User: My target is an acyl carrier protein from an unclassified Kitasatospora: MSSHVHPDLAEILVTAFQVPTEEVRPTATLEELGLDSLAVIELADILAERLAVQVTEGELAAGSSLAAVSALLGDRTGAR

The starting design is this antibody Fv: VH: EVQLVESGGGLIQPGGSLRLSCAASGLSLRRYSIHWVRQAPGKGLEWVSVLAILDNTQYADSVKGRFTISRNNSKNTLYLQMNSLRAEDTAIYYCARSATFALDSWGQGTLVTVSS VL: DIQMTQSPSSVSASVGDRVTITCRASQGISDYLAWYQQKPGKAPQLLIYAADSLESGVPPRFSGSGSGTDFTLTITSLQPEDFASYYCQQTLLEPPWTFGGGTKVEIK

A model of the two together, with the target as the first chain:
Amino acid sequence: MSSHVHPDLAEILVTAFQVPTEEVRPTATLEELGLDSLAVIELADILAERLAVQVTEGELAAGSSLAAVSALLGDRTGAR
Amino acid sequence: EVQLVESGGGLIQPGGSLRLSCAASGLSLRRYSIHWVRQAPGKGLEWVSVLAILDNTQYADSVKGRFTISRNNSKNTLYLQMNSLRAEDTAIYYCARSATFALDSWGQGTLVTVSS
Amino acid sequence: DIQMTQSPSSVSASVGDRVTITCRASQGISDYLAWYQQKPGKAPQLLIYAADSLESGVPPRFSGSGSGTDFTLTITSLQPEDFASYYCQQTLLEPPWTFGGGTKVEIK
Repeated sequence: MSSHVHPDLAEILVTAFQVPTEEVRPTATLEELGLDSLAVIELADILAERLAVQVTEGELAAGSSLAAVSALLGDRTGAR
Repeated sequence: EVQLVESGGGLIQPGGSLRLSCAASGLSLRRYSIHWVRQAPGKGLEWVSVLAILDNTQYADSVKGRFTISRNNSKNTLYLQMNSLRAEDTAIYYCARSATFALDSWGQGTLVTVSS
Repeated sequence: DIQMTQSPSSVSASVGDRVTITCRASQGISDYLAWYQQKPGKAPQLLIYAADSLESGVPPRFSGSGSGTDFTLTITSLQPEDFASYYCQQTLLEPPWTFGGGTKVEIK
């Protein structure tokens, strides 16, 4: 599972935003997965609260890759 | 500390209704997918329902149309409305939080007995 | 629906024994597989998520392996507190997130 999407991010995308599991790839962007600007705001709020981290909507712009988001989350959280 | 506490179980006649509650502390229920899982006496675990983040719902075929999952965010409480109860609905009902595609926090369960 | 076939249904073992429990999915589920322990009269507890990732606080004598359709939970040296029932669960994509039938590990 190395160099992959953060597990909490993957679950939220699949279960809350109905992203197909096979599309949750490190190189995919939030925009490519169908998340508009309002969805990205909600995603940032969910992640910040679940992981107790400082994550803003600006850091999760629609063009952000899942790898970039995962790296950001990994830098700011401990193990789940 | 994350805690989930189920309540509302009891003895009911077939065809009756019950509403189960799952009160949460130490987490905001609206930020997680929360599931109901049941276990008939002496039997294994059976998945029942989920209320996903952003309020998408799914149900096992065996309860679809009879059970409704919902949440009250201000009370941080999940509900399972169970209508048209049958003997085969007799079970301990657990609420459980999902994270990382796994149920990582469980309540202690509440017993529902459906018998004439 | 994805059926989960878990075996054995029960095993008798002694403290210190190695125990292996298997699950087979009726179709590929990648690594979306969790393992739970349930002690008598208690709620289940998560042991393993993502097929092989140990939940925080779970002793390292527990390990999971497998991908696709065939999965294994191994306890390398049974302790008295490990006598319990164990369940696998597939968590691929959309519900239902079906459970295996369970394995009861009993003291010999």

How does it sit on the target?

Reply: All structures and effects on binding here are inferred from computation, not measured. With each chain numbered sequentially, heavy-chain S98, T100 and F101 in CDR-H3 meet the target helix around P7, E11 and V14. CDR-H2 covers target A16, CDR-H1 faces target E42, E49 and R50, and the light chain reaches target T21.

User: The first round makes heavy-chain A52Y and L54I. A52 grazes target T15, while L54 rests on target A16, F17 and E42. Good idea or bad idea?

Reply: Good idea: predicted affinity rises, and this becomes the current lead. Y52 packs against target T15, and I54 against target A16 and Q18. The ring may fill space that alanine leaves empty, though either replacement could be responsible.

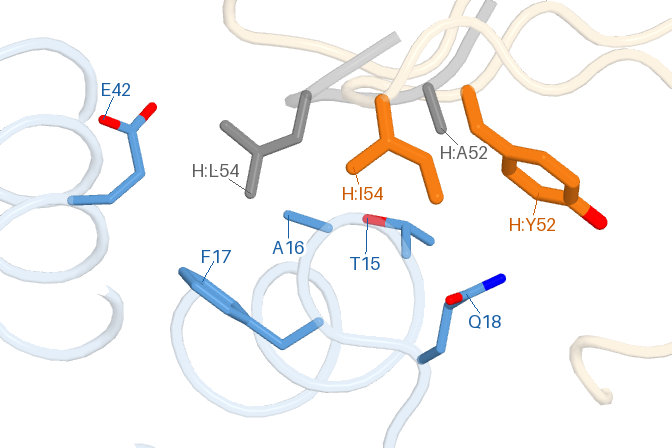
Heavy-chain A52Y and L54I, with old side chains gray, new ones orange, and target T15, A16, F17, Q18 and E42 blue. Here and below, any dashes link polar atoms that lie close in one sampled model; the text counts only contacts that most of the models share.

User: Heavy-chain R31 forms salt bridges with target E42 and E49, and A99 skims target D8, E11 and R50. If the lead acquires R31Y and A99I, which way does binding move?

Reply: Downward, the prediction says. Y31 lies against target I46 and E49 without the salt bridges, and I99 reaches target R80. Lost charge pairing or an awkward branched side chain at 99 could be the cost.

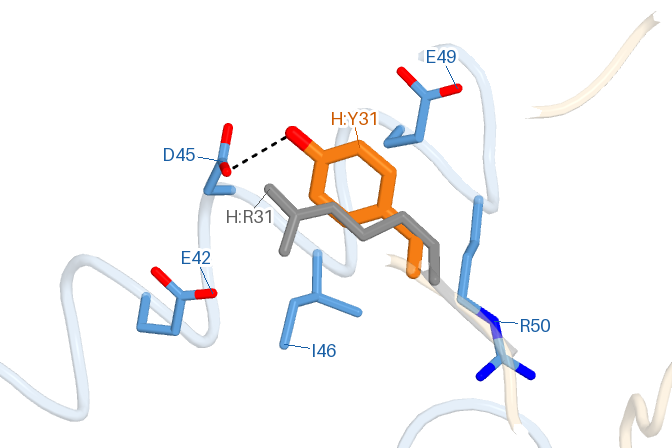
Heavy-chain R31Y beside target E42, I46, E49 and R50.

User: Heavy-chain T100 sits on target P7, next to the lightly engaged A99. Is A99H with T100Y a gain, a loss or neutral?

Reply: A large predicted loss. No reliable pose emerges, perhaps because two rings crowd a loop lying close to the target helix.

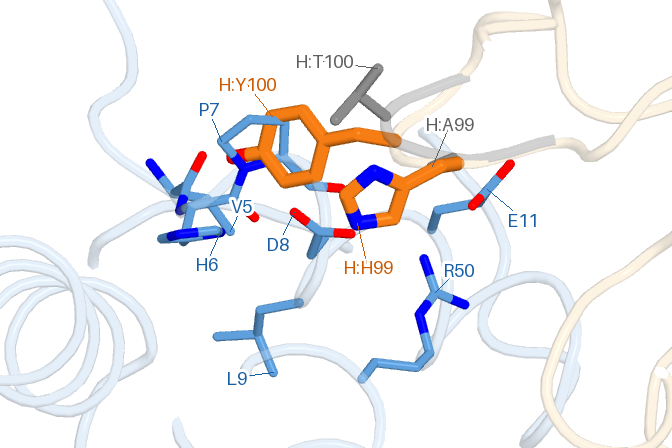
Heavy-chain A99H and T100Y laid onto the earlier design's pose, near target P7, D8, E11 and R50.

User: Heavy-chain I54 touches target A16 and Q18, and light-chain framework residue Y49 touches target P7. In what direction, if any, do I54T and Y49N move binding?

Reply: Downward, as modelled. T54 keeps only target A16, and N49 makes no lasting contact. Both smaller, polar side chains probably give up useful packing.

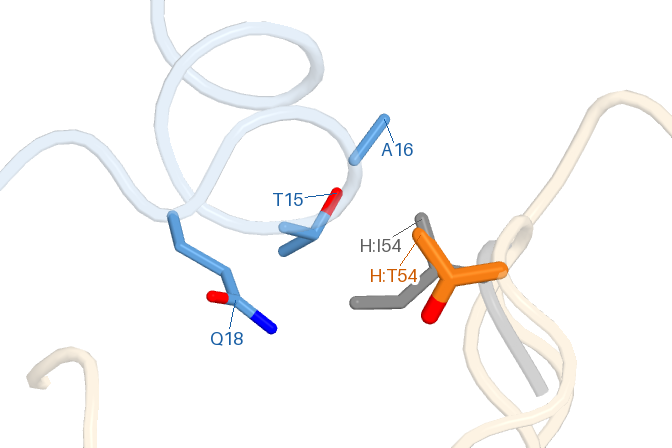
Heavy-chain I54T beside target T15, A16 and Q18.

User: Heavy-chain R31 still has its salt bridges, and I53 in CDR-H2 rests on target A16. Is it true that R31T with I53Y leaves binding unaffected?

Reply: No, binding is predicted to drop. T31 stays against target I46 and E49, while Y53 adds target I46 and a hydrogen bond to target E42. Those additions apparently fail to offset losing arginine's reach and charge.

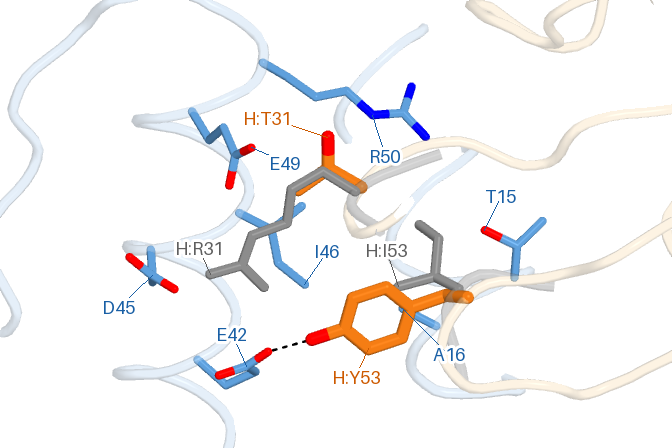
Heavy-chain R31T and I53Y among target A16, E42, I46 and E49.

User: Evaluate heavy-chain R31Y with T100N, replacing that same arginine and the threonine on target P7: better binder, worse or equivalent?

Reply: A far better binder by prediction, so both join the current lead. Y31 lies along target I46, E49 and R50. N100 packs against target P7 and D8, with hydrogen bonds from its backbone to target D8 and E11 and from its side chain to the D8 backbone. Since R31Y also appears in a losing pair, this polar network is a plausible source of the gain, though neither replacement is tested alone.

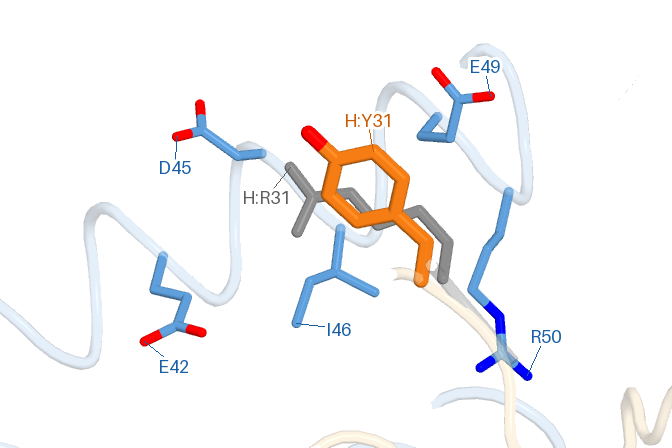
Heavy-chain R31Y with target E42, I46, E49 and R50.

User: Heavy-chain Y52 contacts target T15, and light-chain L93 in CDR-L3 contacts target T21. Are Y52Q and L93H a good idea or a bad one?

Reply: Neither, really. Predicted binding holds steady, and the lead stays. Q52 still covers target T15, while H93 touches target V14 and hydrogen-bonds to target T21. That may balance the loss of CDR-H2's backbone bonds to target T15.

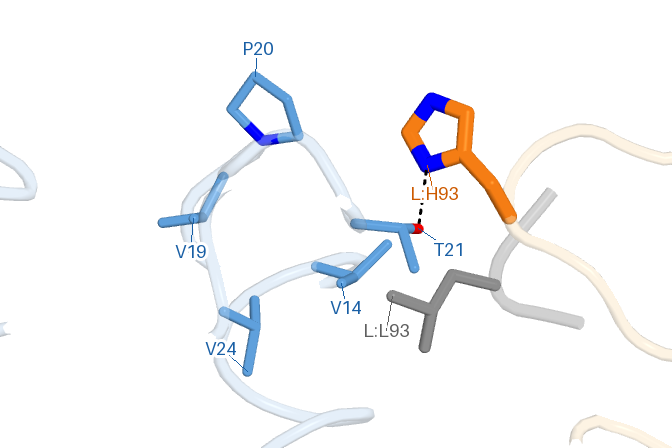
Light-chain L93H near target V14, P20 and T21.

User: Heavy-chain Y32 in CDR-H1 leans on target R50, as Y52 does on target T15. Supposing the lead takes Y32H and Y52N, where does binding go?

Reply: Sharply downward, in the prediction, with no dependable pose. Shrinking both tyrosines may remove support from two loops at once.

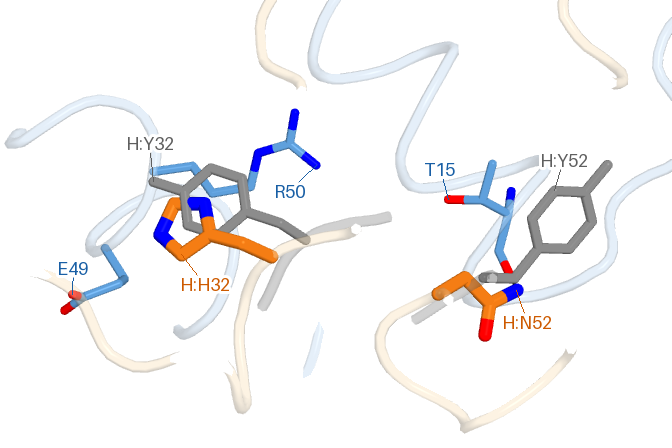
Heavy-chain Y32H and Y52N with target T15, E49 and R50.

User: Heavy-chain S98 hydrogen-bonds to target E11, and Y32 remains on target R50. How would you label Y32F with S98W: gain, loss or neutral?

Reply: Loss, and a large one as computed. The antibody cannot be placed with confidence. Phenylalanine removes only a hydroxyl, so tryptophan in serine's small polar site seems the likelier cause.

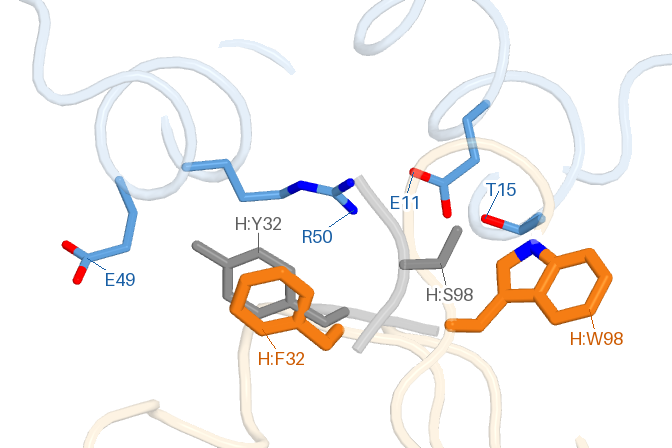
Heavy-chain Y32F and S98W with target E11, T15 and R50.

User: Heavy-chain I54 touches target A16 and Q18 and shares a backbone bond with target T15, while N100 bonds to target D8 and E11. Which way, if any, do I54L and N100L move binding?

Reply: Far downward, as predicted, and the pose shifts. L54 retains only target A16. L100 keeps its own backbone bonds but has no amide to bond with the target D8 backbone. Either loss could loosen the fit.

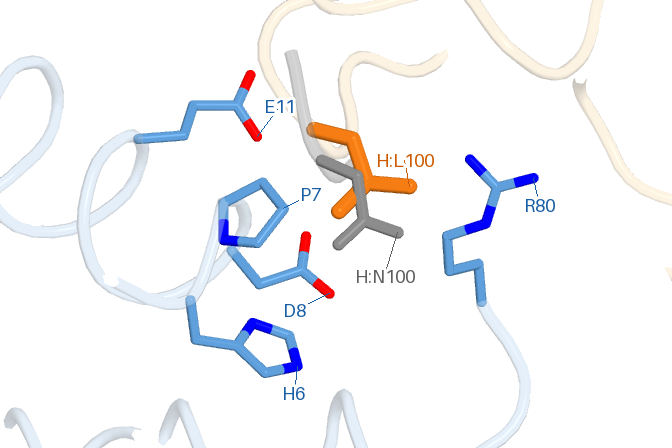
Heavy-chain N100L near target P7, D8, E11 and R80.

User: Heavy-chain Y31 covers target I46, E49 and R50, and I54 spans target T15, A16 and Q18. Is binding unaffected by Y31L with I54L?

Reply: No, it is expected to drop steeply. L31 loses target I46, and L54 again holds only target A16. The pose shifts and heavy-chain N100 loses its bonds to target D8, suggesting that local shape changes spread across the interface.

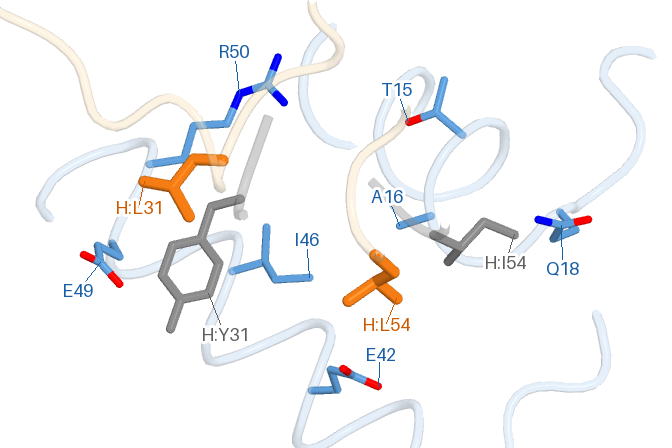
Heavy-chain Y31L and I54L with target A16, Q18, I46 and R50.

User: Heavy-chain N56 just brushes target Q18, and light-chain S30 in CDR-L1 has no stable contact. Is N56H with S30F better, worse or equivalent?

Reply: Equivalent in the prediction, so neither is kept. Neither new side chain engages the target consistently, probably because both lie at the fringe of the site.

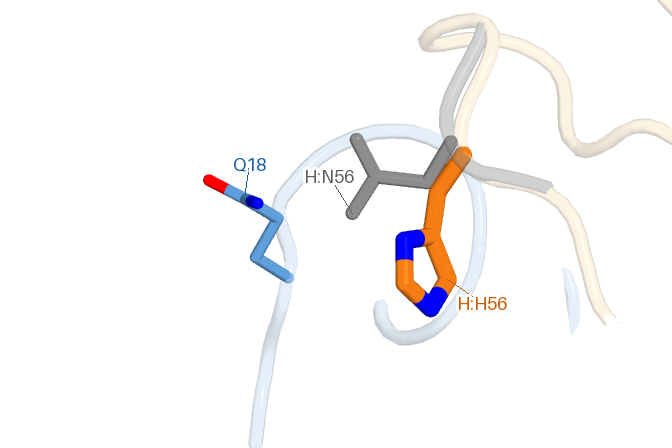
Heavy-chain N56H beside target Q18.

User: Heavy-chain S28 grazes target E49, and light-chain Y49 rests on target P7. S28N with Y49A: good idea or bad?

Reply: Bad idea: modelled binding falls a long way. Neither new residue holds a contact, and heavy-chain F101 loses its backbone bond to target E11. Both rounds that remove Y49 lose ground, which suggests its ring against proline matters.

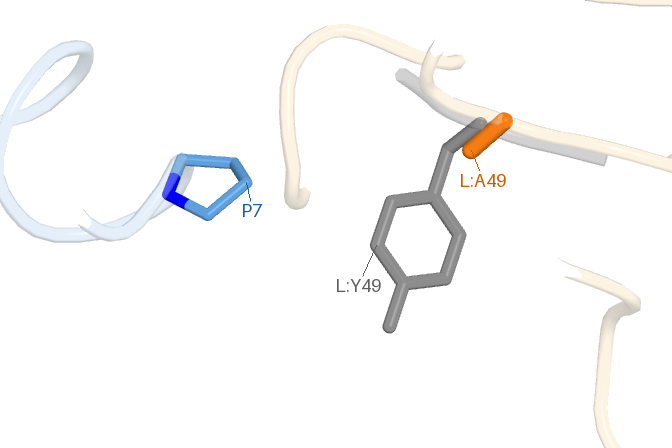
Light-chain Y49A beside target P7.

User: Imagine heavy-chain I54L with A99E, changing the isoleucine on target A16 and Q18 and the alanine near target D8, E11 and R50. Where would binding move?

Reply: Steeply downward, by prediction, and no trustworthy pose remains. The two target acids may repel glutamate, compounding any cost of leucine at 54.

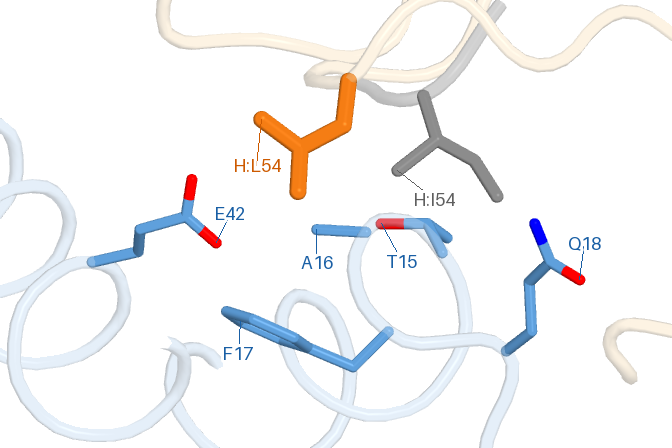
Heavy-chain I54L near target T15, A16 and Q18.

User: Heavy-chain S33 and S98 hydrogen-bond to target T15 and E11, respectively. Gain, loss or neutral for S33W with S98Q?

Reply: A heavy computed loss, without a settled pose. These serines probably make their bonds in spaces too tight for larger groups, though their effects are not separated.

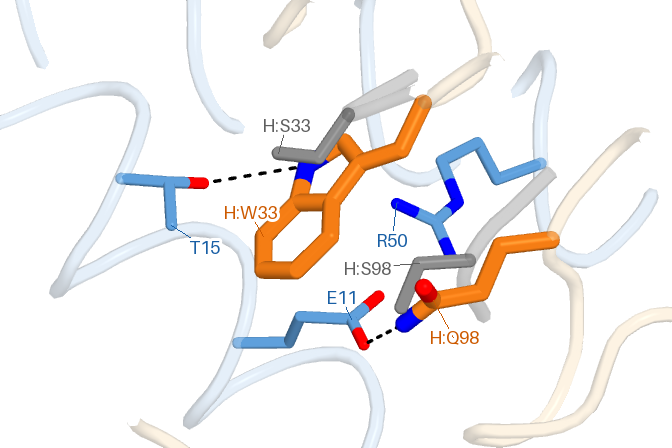
Heavy-chain S33W and S98Q with target E11, T15 and R50.

User: Heavy-chain Y32 presses against target R50, which A99 only skims. In what direction do Y32I and A99L take binding?

Reply: Strongly downward, as modelled. With the pose uncertain, contacts cannot explain it, but isoleucine may be a poor substitute for a flat ring against arginine.

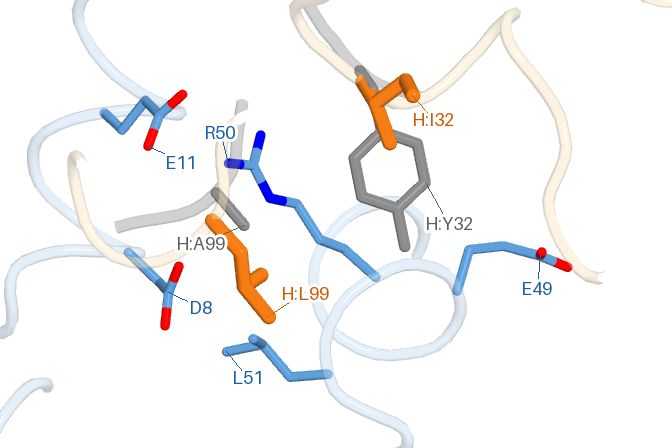
Heavy-chain Y32I and A99L near target D8, E11 and R50.

User: Heavy-chain A99 lightly touches target D8, E11 and R50, while light-chain L92 has no persistent contact. Is it true that A99L with L92G changes nothing?

Reply: No, predicted binding rises, and both enter the current lead. L99 packs against target D8 and R50, and the backbones of light-chain G92 and L93 bond to target T21. Leucine may fill a gap while glycine lets CDR-L3 settle differently. This also points to heavy-chain Y32I as the likelier problem in the previous round.

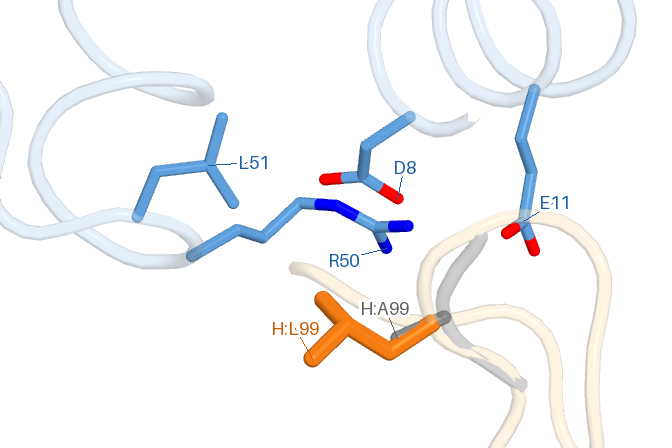
Heavy-chain A99L among target D8, E11, R50 and L51.

User: Heavy-chain Y52 sits on target T15, and I54 on target A16 and Q18. Evaluate Y52L with I54L: better, worse or equivalent?

Reply: A far worse binder, according to the prediction. L52 still touches target T15, and L54 meets target A16 and F17, but the backbone bonds from heavy-chain 53 and 54 to target T15 vanish. Heavy-chain L99 also loses its packing. Isoleucine's branch near the backbone may help shape CDR-H2, although I54L is never tested alone.

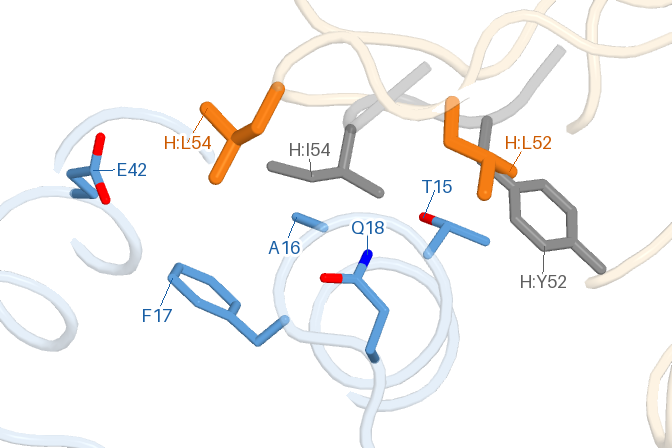
Heavy-chain Y52L and I54L with target T15, A16, F17 and Q18.

User: Which design comes out best?

Reply: The one carrying heavy-chain R31Y, A52Y, L54I, A99L and T100N with light-chain L92G. It is predicted to bind far better than the start, through a confidently modelled interface: VH: EVQLVESGGGLIQPGGSLRLSCAASGLSLRYYSIHWVRQAPGKGLEWVSVLYIIDNTQYADSVKGRFTISRNNSKNTLYLQMNSLRAEDTAIYYCARSLNFALDSWGQGTLVTVSS VL: DIQMTQSPSSVSASVGDRVTITCRASQGISDYLAWYQQKPGKAPQLLIYAADSLESGVPPRFSGSGSGTDFTLTITSLQPEDFASYYCQQTGLEPPWTFGGGTKVEIK

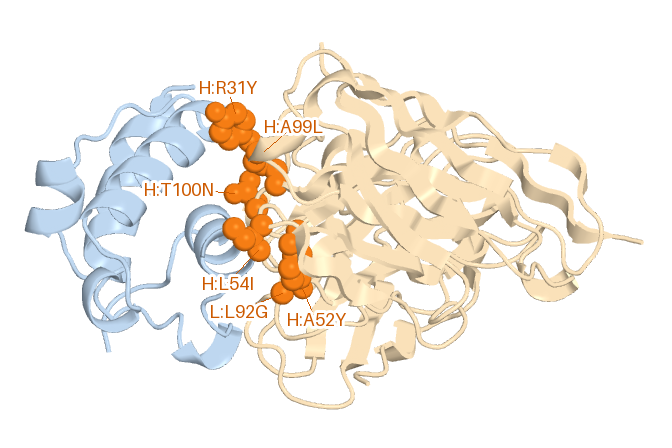
The final complex, with the target pale blue, the binder pale orange and side chains that differ from the start as orange spheres.

User: So what does this target want from a binder?

Reply: The predictions favor a CDR-H3 that combines hydrogen bonds with close packing along target P7 to V14. That means a small polar heavy-chain S98 for target E11, L99 against target D8 and R50, an amide at N100 for the target D8 backbone, and aromatic F101 on the helix.

Around that core, they favor tyrosines at heavy-chain 31 and 32 over target I46, E49 and R50, and at light-chain 49 on target P7. CDR-H2 does best with heavy-chain Y52, I53 and I54 around target T15 to Q18, though glutamine at 52 is tolerated in one pairing. Light-chain G92 and L93 offer their backbones to target T21. The starting salt bridges appear dispensable.

Because replacements come in pairs, individual blame is tentative. Still, the predictions argue against bulk at heavy-chain 33 and 98, leucine or threonine at 54, glutamate, histidine or isoleucine at 99, and leucine or tyrosine at 100. They also argue against giving up heavy-chain Y32 or light-chain Y49.